# A minibinder interface with ribosomal silencing factor RsfS

The target is ribosomal silencing factor RsfS from Eubacteriales.

Target sequence: MELDHKMLNQVVGYIEDKKGGDITLLSLKGISVVTDYCFIVTGNTATQVKAITDHLEEKLPEMGIPIIHLEGLPEAKWVLMDCGGDLVIHIMTPDQREFYQLERLWKDAEVVALEAMKH

Starting binder sequence: GRKELIRRPIELIREAVRAKSEGRLKELERLEFKMIFAYIPIKEALPLEEFEEAADIIHEAISAIVTYDPEYKEKAEEQIRKLEEIIERLQ

Co-folded model of the target and the binder:
């Protein structure tokens, strides 16, 4: 499947439905051999991280984005959603996000600005 | 023990190099996730300075292996040697 900005905007909407915030989207095209897009998202508590995860598990398949693998449940301080190699979503509590700073892994990646992110 | 926590990412790095060299990209994707999650037990077991050193080394290995870096084998081996030095200091 090829993801476009319309689909990525829908994903942002689903994240925000459950109050997910501090959404960063990275394009890894031309950089990663395994992944095209990477979301890094904050859920303020483990409960909210789980709520965002559950919502995406319901909605992404309906729009044709498979969910192949999940890591980080049931603790839900840091959930990784593997969406078939085209898309990875990291959903983290603030302390986990600040501590691990996953953006460093892809410091040369383009930060994608989507219309849904302009609040 | 604490040494085994550092040996785990060494094993993962070696597996990831093999997967990349053999074109097994779906397996490489899974190994990337395992290497990233290897930070959690290391953070819990090591002082912050040693954890940050190990995390930086693992990040450099991941970056070399999962990108279009033609020197990924050499860079991965360099990071493995750095992790082995951390193991020696955990006496």
């Amino acid at each position: 499947m090829e993801l476009d900005h319309k689909m990525l905007n829908q994903v942002v909407g689903y994240i925000e439905d459950k109050k997910g915030g501090d959404i960063t989207l990275l394009s890894l095209k031309g950089i990663s051999v395994v992944t095209d897009y990477c979301f890094i998202v904050t859920g303020n508590t483990a409960t909210q991280v789980k709520a965002i995860t559950d919502h995406l598990e319901e909605k992404l398949p309906e729009m044709g984005i498979p969910i192949i693998h999940l890591e980080g449940l049931p603790e839900a301080k840091w959930v990784l959603m593997d969406c078939g190699g085209d898309l990875v979503i990291h959903i983290m509590t603030p302390d986990q996000r600040e501590f691990y700073q996953l953006e460093r892994l892809w410091k040369d990646a383009e930060v994608v600005a989507l219309e849904a992110m302009k609040h | 023990g604490r040494k085994e926590l550092i040996r785990r990412p060494i094993e993962l790095i070696r597996e990831a190099v093999r997967a990349k060299s053999e074109g097994r990209l779906k397996e490489l994707e899974r190994l990337e996730f395992k290497m990233i999650f290897a930070y959690i037990p290391i953070k819990e077991a090591l002082p912050l300075e040693e954890f940050e050193e190990a995390a930086d080394i693992i990040h450099e290995a991941i970056s070399a292996i999962v990108t279009y870096d033609p020197e990924y084998k050499e860079k991965a081996e360099e990071q493995i040697r750095k992790l082995e030095e951390i193991i020696e200091r955990l006496q």

Every structure and effect reported here is a computed prediction, not a measurement.

## Binder helices 2 and 3 at target Tyr100 and Asp82

The first mutant, A55L, enlarges an alanine in binder helix 3 that has no consistent contact with the target. The predicted effect on binding is favorable, and the mutant becomes the incumbent, the best design so far and the parent of the next mutant. Leu55 only grazes target Phe99 and Tyr100, while binder Arg30 loses contact with target His69. Extra nonpolar surface beside the aromatic rings may help, although such light contact explains little.

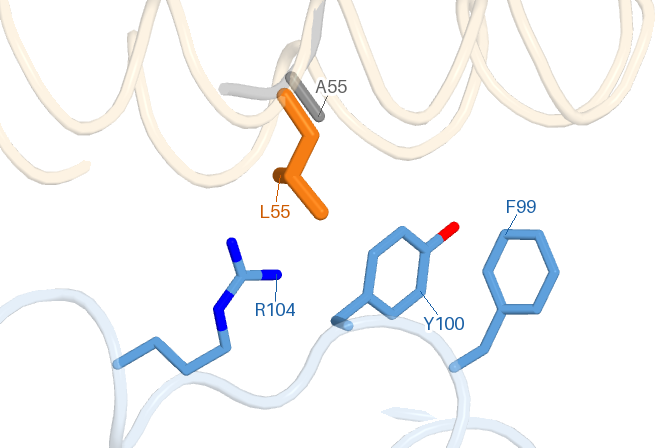
A55L with target Phe99, Tyr100 and Arg104, showing the old side chain in gray, the new one in orange and target residues in blue. Each close-up shows one of several predicted models, with close polar atoms joined by dashes; the text goes by what most predictions agree on, which may be fewer bonds.

E29S replaces a helix 2 glutamate that lies against target Val34, hydrogen-bonds to the Gly85 backbone and sits near the like charge of Asp82. Once E29S is made, the modelled interaction is about as strong as before, and the incumbent stands. Ser29 keeps only the Val34 contact. Relief of charge repulsion may be offset by loss of the hydrogen bond.

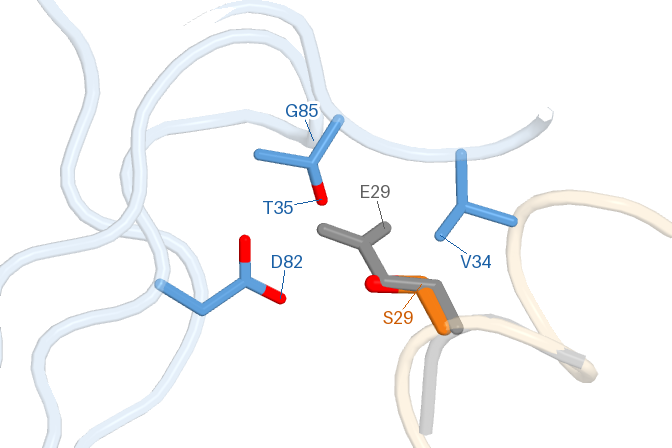
E29S with target Val34, Thr35, Asp82 and Gly85.

Y39L changes a helix 2 tyrosine that rests against target Tyr100. Engineered into the incumbent, the mutation greatly tightens predicted binding and is carried forward. Leu39 still meets Tyr100, and binder His59 gains a hydrogen bond to that residue's backbone. Binder Glu29 loses its bond to target Gly85, while binder Ile36 and Leu48 separate from target Leu105 and Phe99, respectively. The more compact leucine may let the helices settle better around Tyr100.

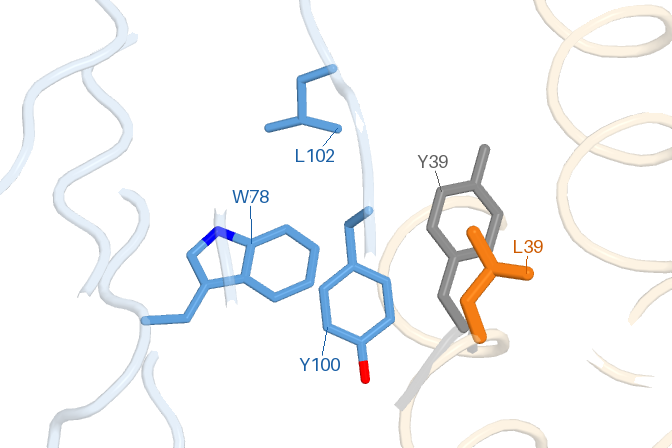
Y39L with target Trp78, Tyr100 and Leu102.

L55D puts a carboxylate in place of the helix 3 leucine, which now packs against target Tyr100. The variant's predicted affinity sinks far below the incumbent's, so Leu55 stays. Asp55 forms a salt bridge with target Arg104, but the Tyr100 packing disappears, as does the hydrogen bond from binder His59. The new ion pair apparently cannot repay these losses and the cost of placing a charge beside an aromatic surface.

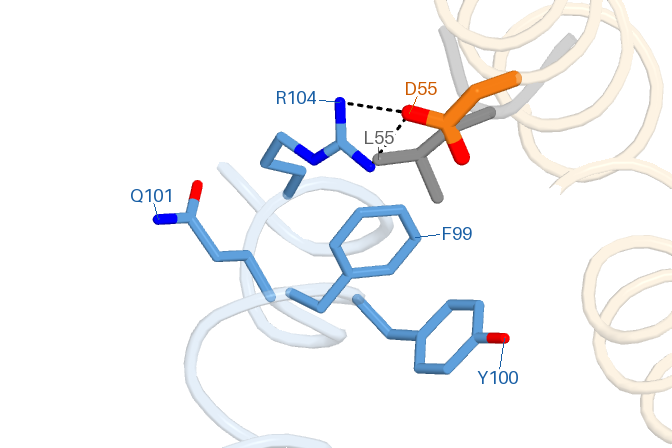
L55D with target Phe99, Tyr100, Gln101 and Arg104.

## Binder helix 2 along target Trp78 and Tyr100

I36R introduces a long, positively charged side chain where the binder's isoleucine contacts target Trp78. In predicted binding, the advantage goes to the incumbent. Arg36 also lies against Trp78, so the contacts alone do not explain the difference. One possibility is that the charged group gives up water in these nonpolar surroundings without finding an acidic partner.

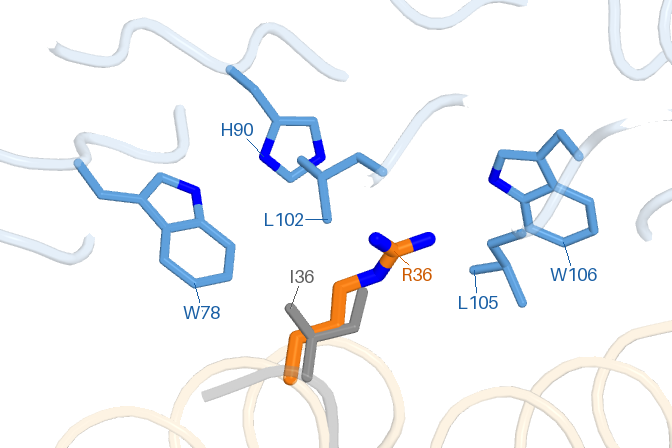
I36R with target Trp78, His90, Leu102, Leu105 and Trp106.

I40A shortens the isoleucine one helical turn farther on, which touches target Leu73 and Trp78. This variant of the binder loses predicted affinity and is set aside. Ala40 reaches neither residue and only brushes target Tyr100. A methyl group is probably too small to cover the hydrophobic surface that isoleucine buries.

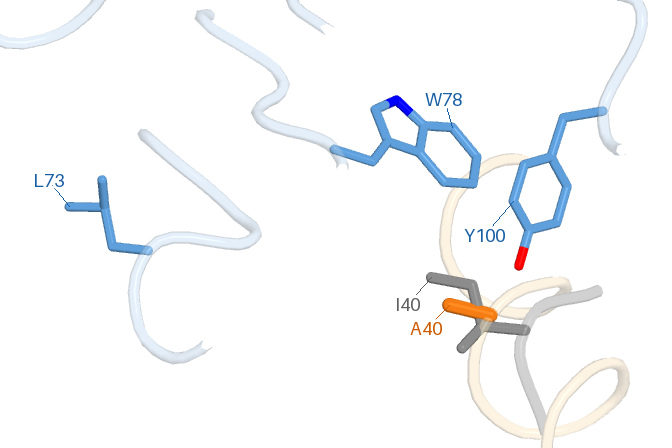
I40A with target Leu73, Trp78 and Tyr100.

L39T substitutes a smaller, partly polar residue for the binder leucine that meets target Tyr100. The computed effect on binding is unfavorable, and Leu39 is retained. Thr39 still contacts Tyr100, but binder His59 loses its hydrogen bond and binder Phe51 leaves target Phe99. New contacts form between binder Ile36 and target Leu105 and, as a salt bridge, between binder Glu60 and target Lys107. Taken with the tyrosine result, this suggests that position 39 suits a medium-sized nonpolar residue that readily forms a helix.

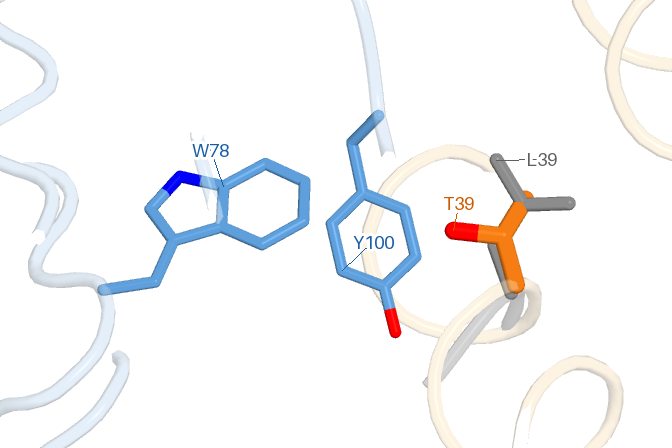
L39T with target Trp78 and Tyr100.

## Around binder helix 3 and the following loop

I62L exchanges a helix 3 isoleucine, in contact with target Leu105, for its isomer. With this change, the modelled interaction is severely undermined, and the incumbent remains. Leu62 still packs against Leu105, leaving the size of the effect unexplained by the contacts. Isoleucine branches closer to the backbone than leucine, and that shape may matter either at the interface or within the binder.

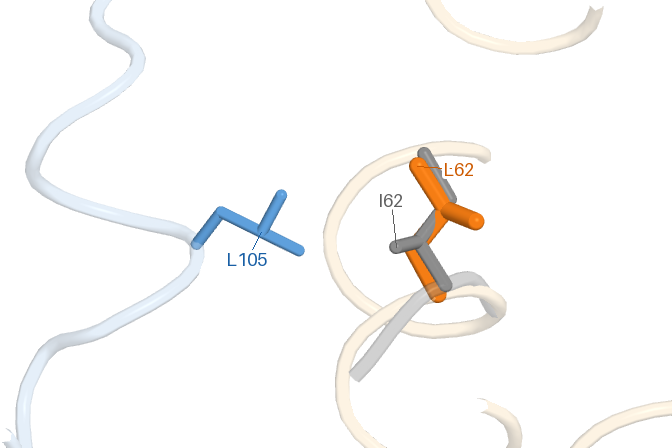
I62L with target Leu105.

A double mutant combines I62F and V66T. Binder Ile62 contacts target Leu105, while Val66, in the loop, touches target Trp106 and makes a backbone-to-backbone hydrogen bond with target Val33. Built into the incumbent, the pair greatly loosens predicted binding, and neither mutation is kept. Phe62 scarcely meets Leu105, and Thr66 only skims target Ile31, Ser32 and Val33, without the hydrogen bond or Trp106 contact. Binder Phe33 and Phe37 also lose target Asp82 and Trp78, respectively. The binder may have shifted, but the effect cannot be assigned to either mutation alone.

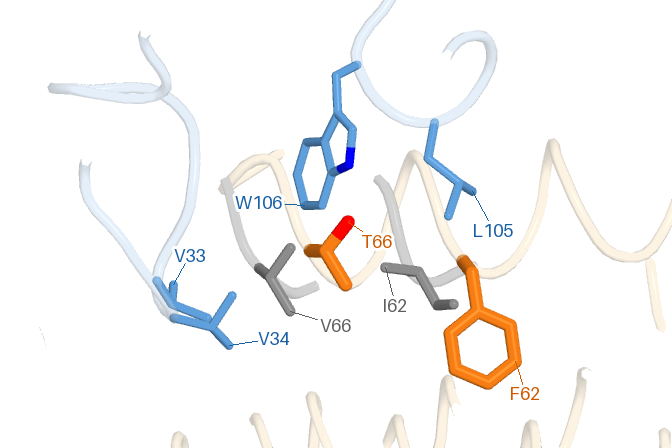
I62F and V66T with target Val33, Val34, Leu105 and Trp106.

E32D and F51I are also made together. Glu32 in helix 2 lightly touches target Val34, Thr35 and Trp106, and Phe51 in helix 3 lies against target Phe99 and Tyr100. Computed affinity falls far below that of the incumbent, which stays in place. Asp32 merely grazes Val34, and Ile51 keeps Phe99 but not Tyr100. Binder Phe33 trades target Asp82 and Val88 for Glu71, and binder Phe37 loses target Leu80, while binder Glu29 and Leu55 gain packing against target Asp82 and Phe99, respectively. Disturbed aromatic packing is a plausible cause, though each mutation's share is unknown.

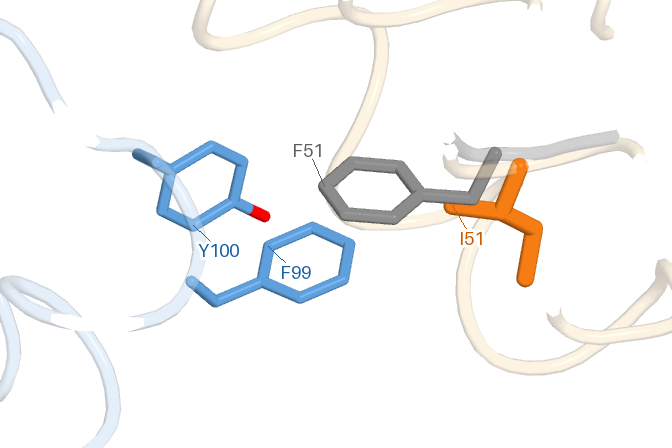
F51I with target Phe99 and Tyr100.

T67F places an aromatic ring at a binder loop position where threonine contacts target Ile31. The comparison of predicted binding favors the incumbent, so Thr67 stays. Phe67 nevertheless reaches target Ile31, Ser32 and Trp106, binder Tyr68 gains a backbone hydrogen bond with Ile31, and binder Ile36 meets target Leu105. Binder Val66, however, loses Trp106. The ring may displace its neighbor from a more useful contact, which would explain why broader packing brings no benefit.

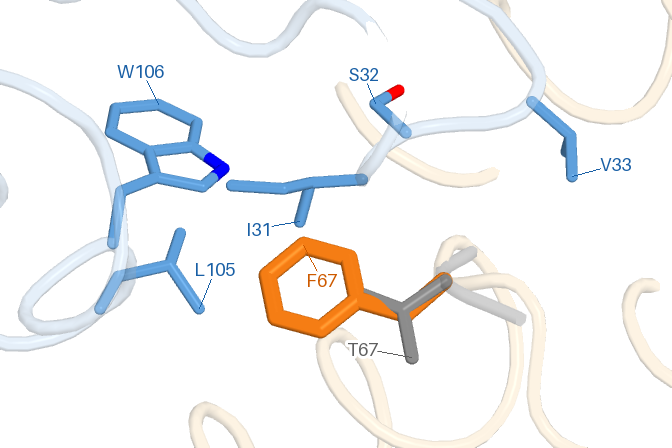
T67F with target Ile31, Ser32, Val33, Leu105 and Trp106.

## Binder helix 2 from target Asp82 to Phe99

E29R reverses the charge of the binder glutamate that touches target Val34 and lies close to Asp82. The variant gains predicted affinity and becomes the incumbent. Arg29 forms a salt bridge with Asp82, packs against target Val34, Gly84 and Gly85, and hydrogen-bonds to the Gly84 backbone. Binder Thr67 also picks up target Trp106. Because serine removes the negative charge without benefit in an earlier background, the gain probably comes from the interactions that arginine adds.

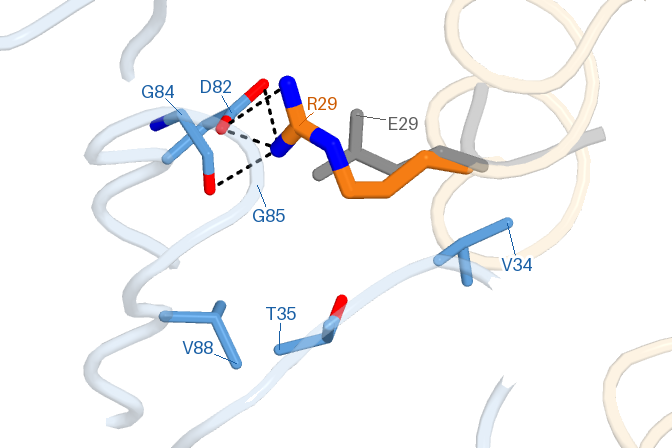
E29R with target Val34, Thr35, Asp82, Gly84, Gly85 and Val88.

The next mutant pairs I36L with K43N, both in helix 2. Ile36 contacts target Trp78, and Lys43 lies along target Phe99 and Tyr100. Once both mutations are made, the modelled interaction is strengthened, and both are carried forward. Leu36 keeps Trp78 and adds target Leu102, while Asn43 retains the aromatic contacts and hydrogen-bonds to Tyr100. Binder Ile40 and Ile62 gain target Tyr100 and Trp106, respectively. Fuller nonpolar packing and the new hydrogen bond could each contribute, but neither mutation is tested alone.

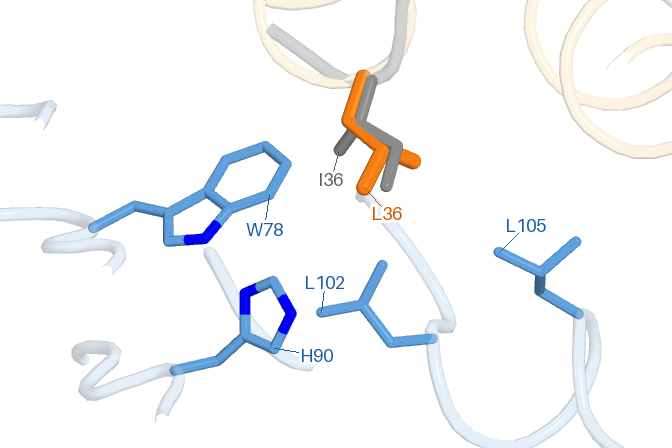
I36L with target Trp78, His90, Leu102 and Leu105.

I40W installs a large indole where the binder's isoleucine now contacts target Trp78 and Tyr100. Introduced into the incumbent, the mutation loosens predicted binding and is dropped. Trp40 keeps Tyr100 but trades Trp78 for target Lys77 and Gln96. Binder Arg29 also loses hydrogen bonds that it makes in the incumbent to the backbones of target Val34 and Leu87. Since alanine and tryptophan both forfeit Trp78, this site appears to suit an intermediate size.

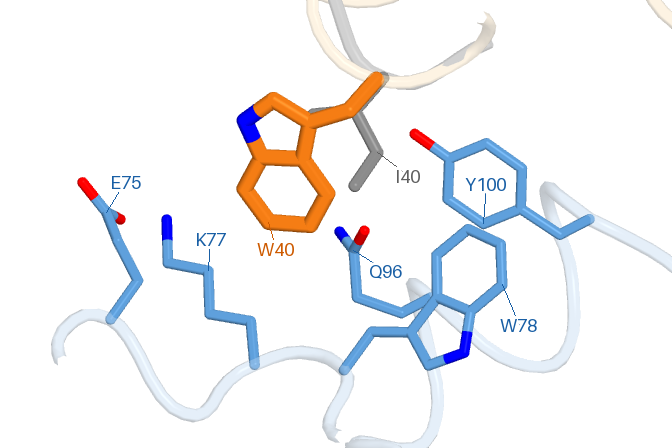
I40W with target Glu75, Lys77, Trp78, Gln96 and Tyr100.

F37Y adds a hydroxyl to the binder ring that sits against target Glu71, Gly72, Trp78 and Leu80. The variant's expected affinity stays about level with the incumbent's, and Phe37 is retained. Tyr37 preserves this packing and hydrogen-bonds to the Trp78 and Leu80 backbones, while binder Arg29 loses hydrogen bonds to target Val34, Thr35 and Gly84. The gains and losses may roughly cancel.

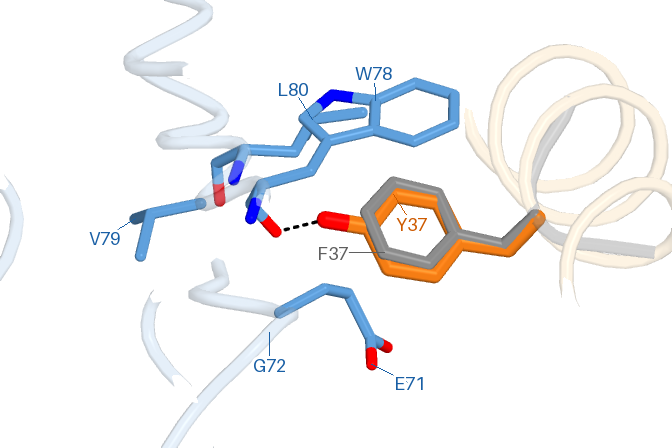
F37Y with target Glu71, Gly72, Trp78, Val79 and Leu80.

N43H replaces the binder asparagine that touches target Phe99 and Tyr100 and hydrogen-bonds to the latter. Predicted binding is essentially a tie, leaving the incumbent unchanged. His43 reproduces both the packing and the hydrogen bond, suggesting that an imidazole can serve the same role here as an amide.

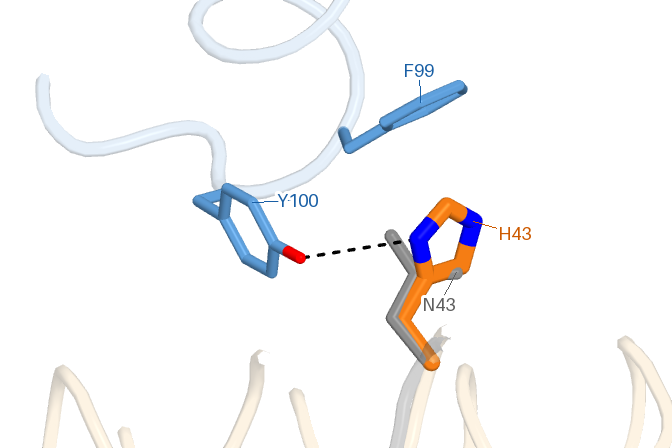
N43H with target Phe99 and Tyr100.

R30K swaps one basic residue for another at a helix 2 position with no persistent target contact in the incumbent. The variant roughly keeps its predicted affinity and is not adopted. Lys30 likewise finds no steady partner, so the neutral result probably reflects a conservative change at the margin of the interface.

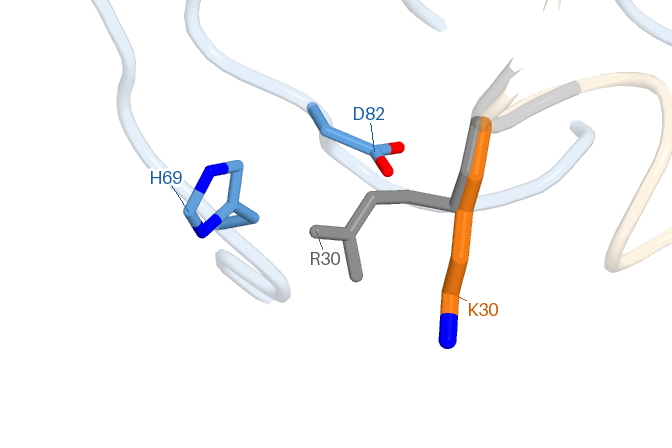
R30K with target His69 and Asp82.

## The assembled interface

The best design overall carries E29R, I36L, Y39L, K43N and A55L. Its predicted binding is far better than that of the starting design, and its interface is modelled with confidence.

Final binder sequence: GRKELIRRPIELIREAVRAKSEGRLKELRRLEFKMLFALIPINEALPLEEFEEALDIIHEAISAIVTYDPEYKEKAEEQIRKLEEIIERLQ

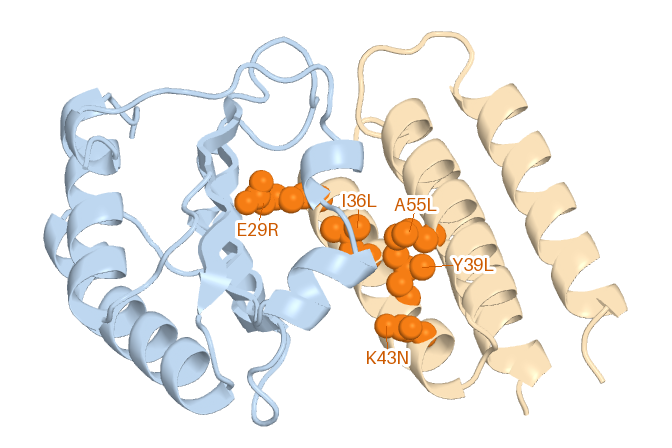
The final complex, with the target in pale blue, the binder in pale orange and side chains that differ from the start as orange spheres.

The predictions favor a binder that covers the target's Trp78, Phe99, Tyr100, Leu102 and Leu105 with closely fitted nonpolar side chains. Leucine is preferred at binder positions 39 and 55, and isoleucine at 40 and 62, with especially large effects for Y39L, L55D and I62L. Binder Leu36 and Phe51 belong to the same surface, although their support comes from double mutants. Binder Phe33 and Phe37 extend the aromatic packing over target Leu80, and tyrosine serves about equally at 37.

Around this nonpolar center, the favored polar groups have specific partners. Arginine at binder position 29 pairs with target Asp82 and the nearby backbone, and asparagine or histidine at 43 hydrogen-bonds to target Tyr100. The final model also links binder His59 to the Tyr100 backbone, binder Asp56 to target Arg104, and the backbone of binder Val66 to that of target Val33, though none of these links is tested in isolation.

The predictions disfavor charge within the nonpolar patch, such as arginine at binder position 36 or aspartate at 55, even when a salt bridge forms. They also disfavor side chains that are too small or too bulky at 39 and 40, altered branching at 62, and phenylalanine at 67. Against this target, they favor a suitable size and shape at each position over simply adding contacts.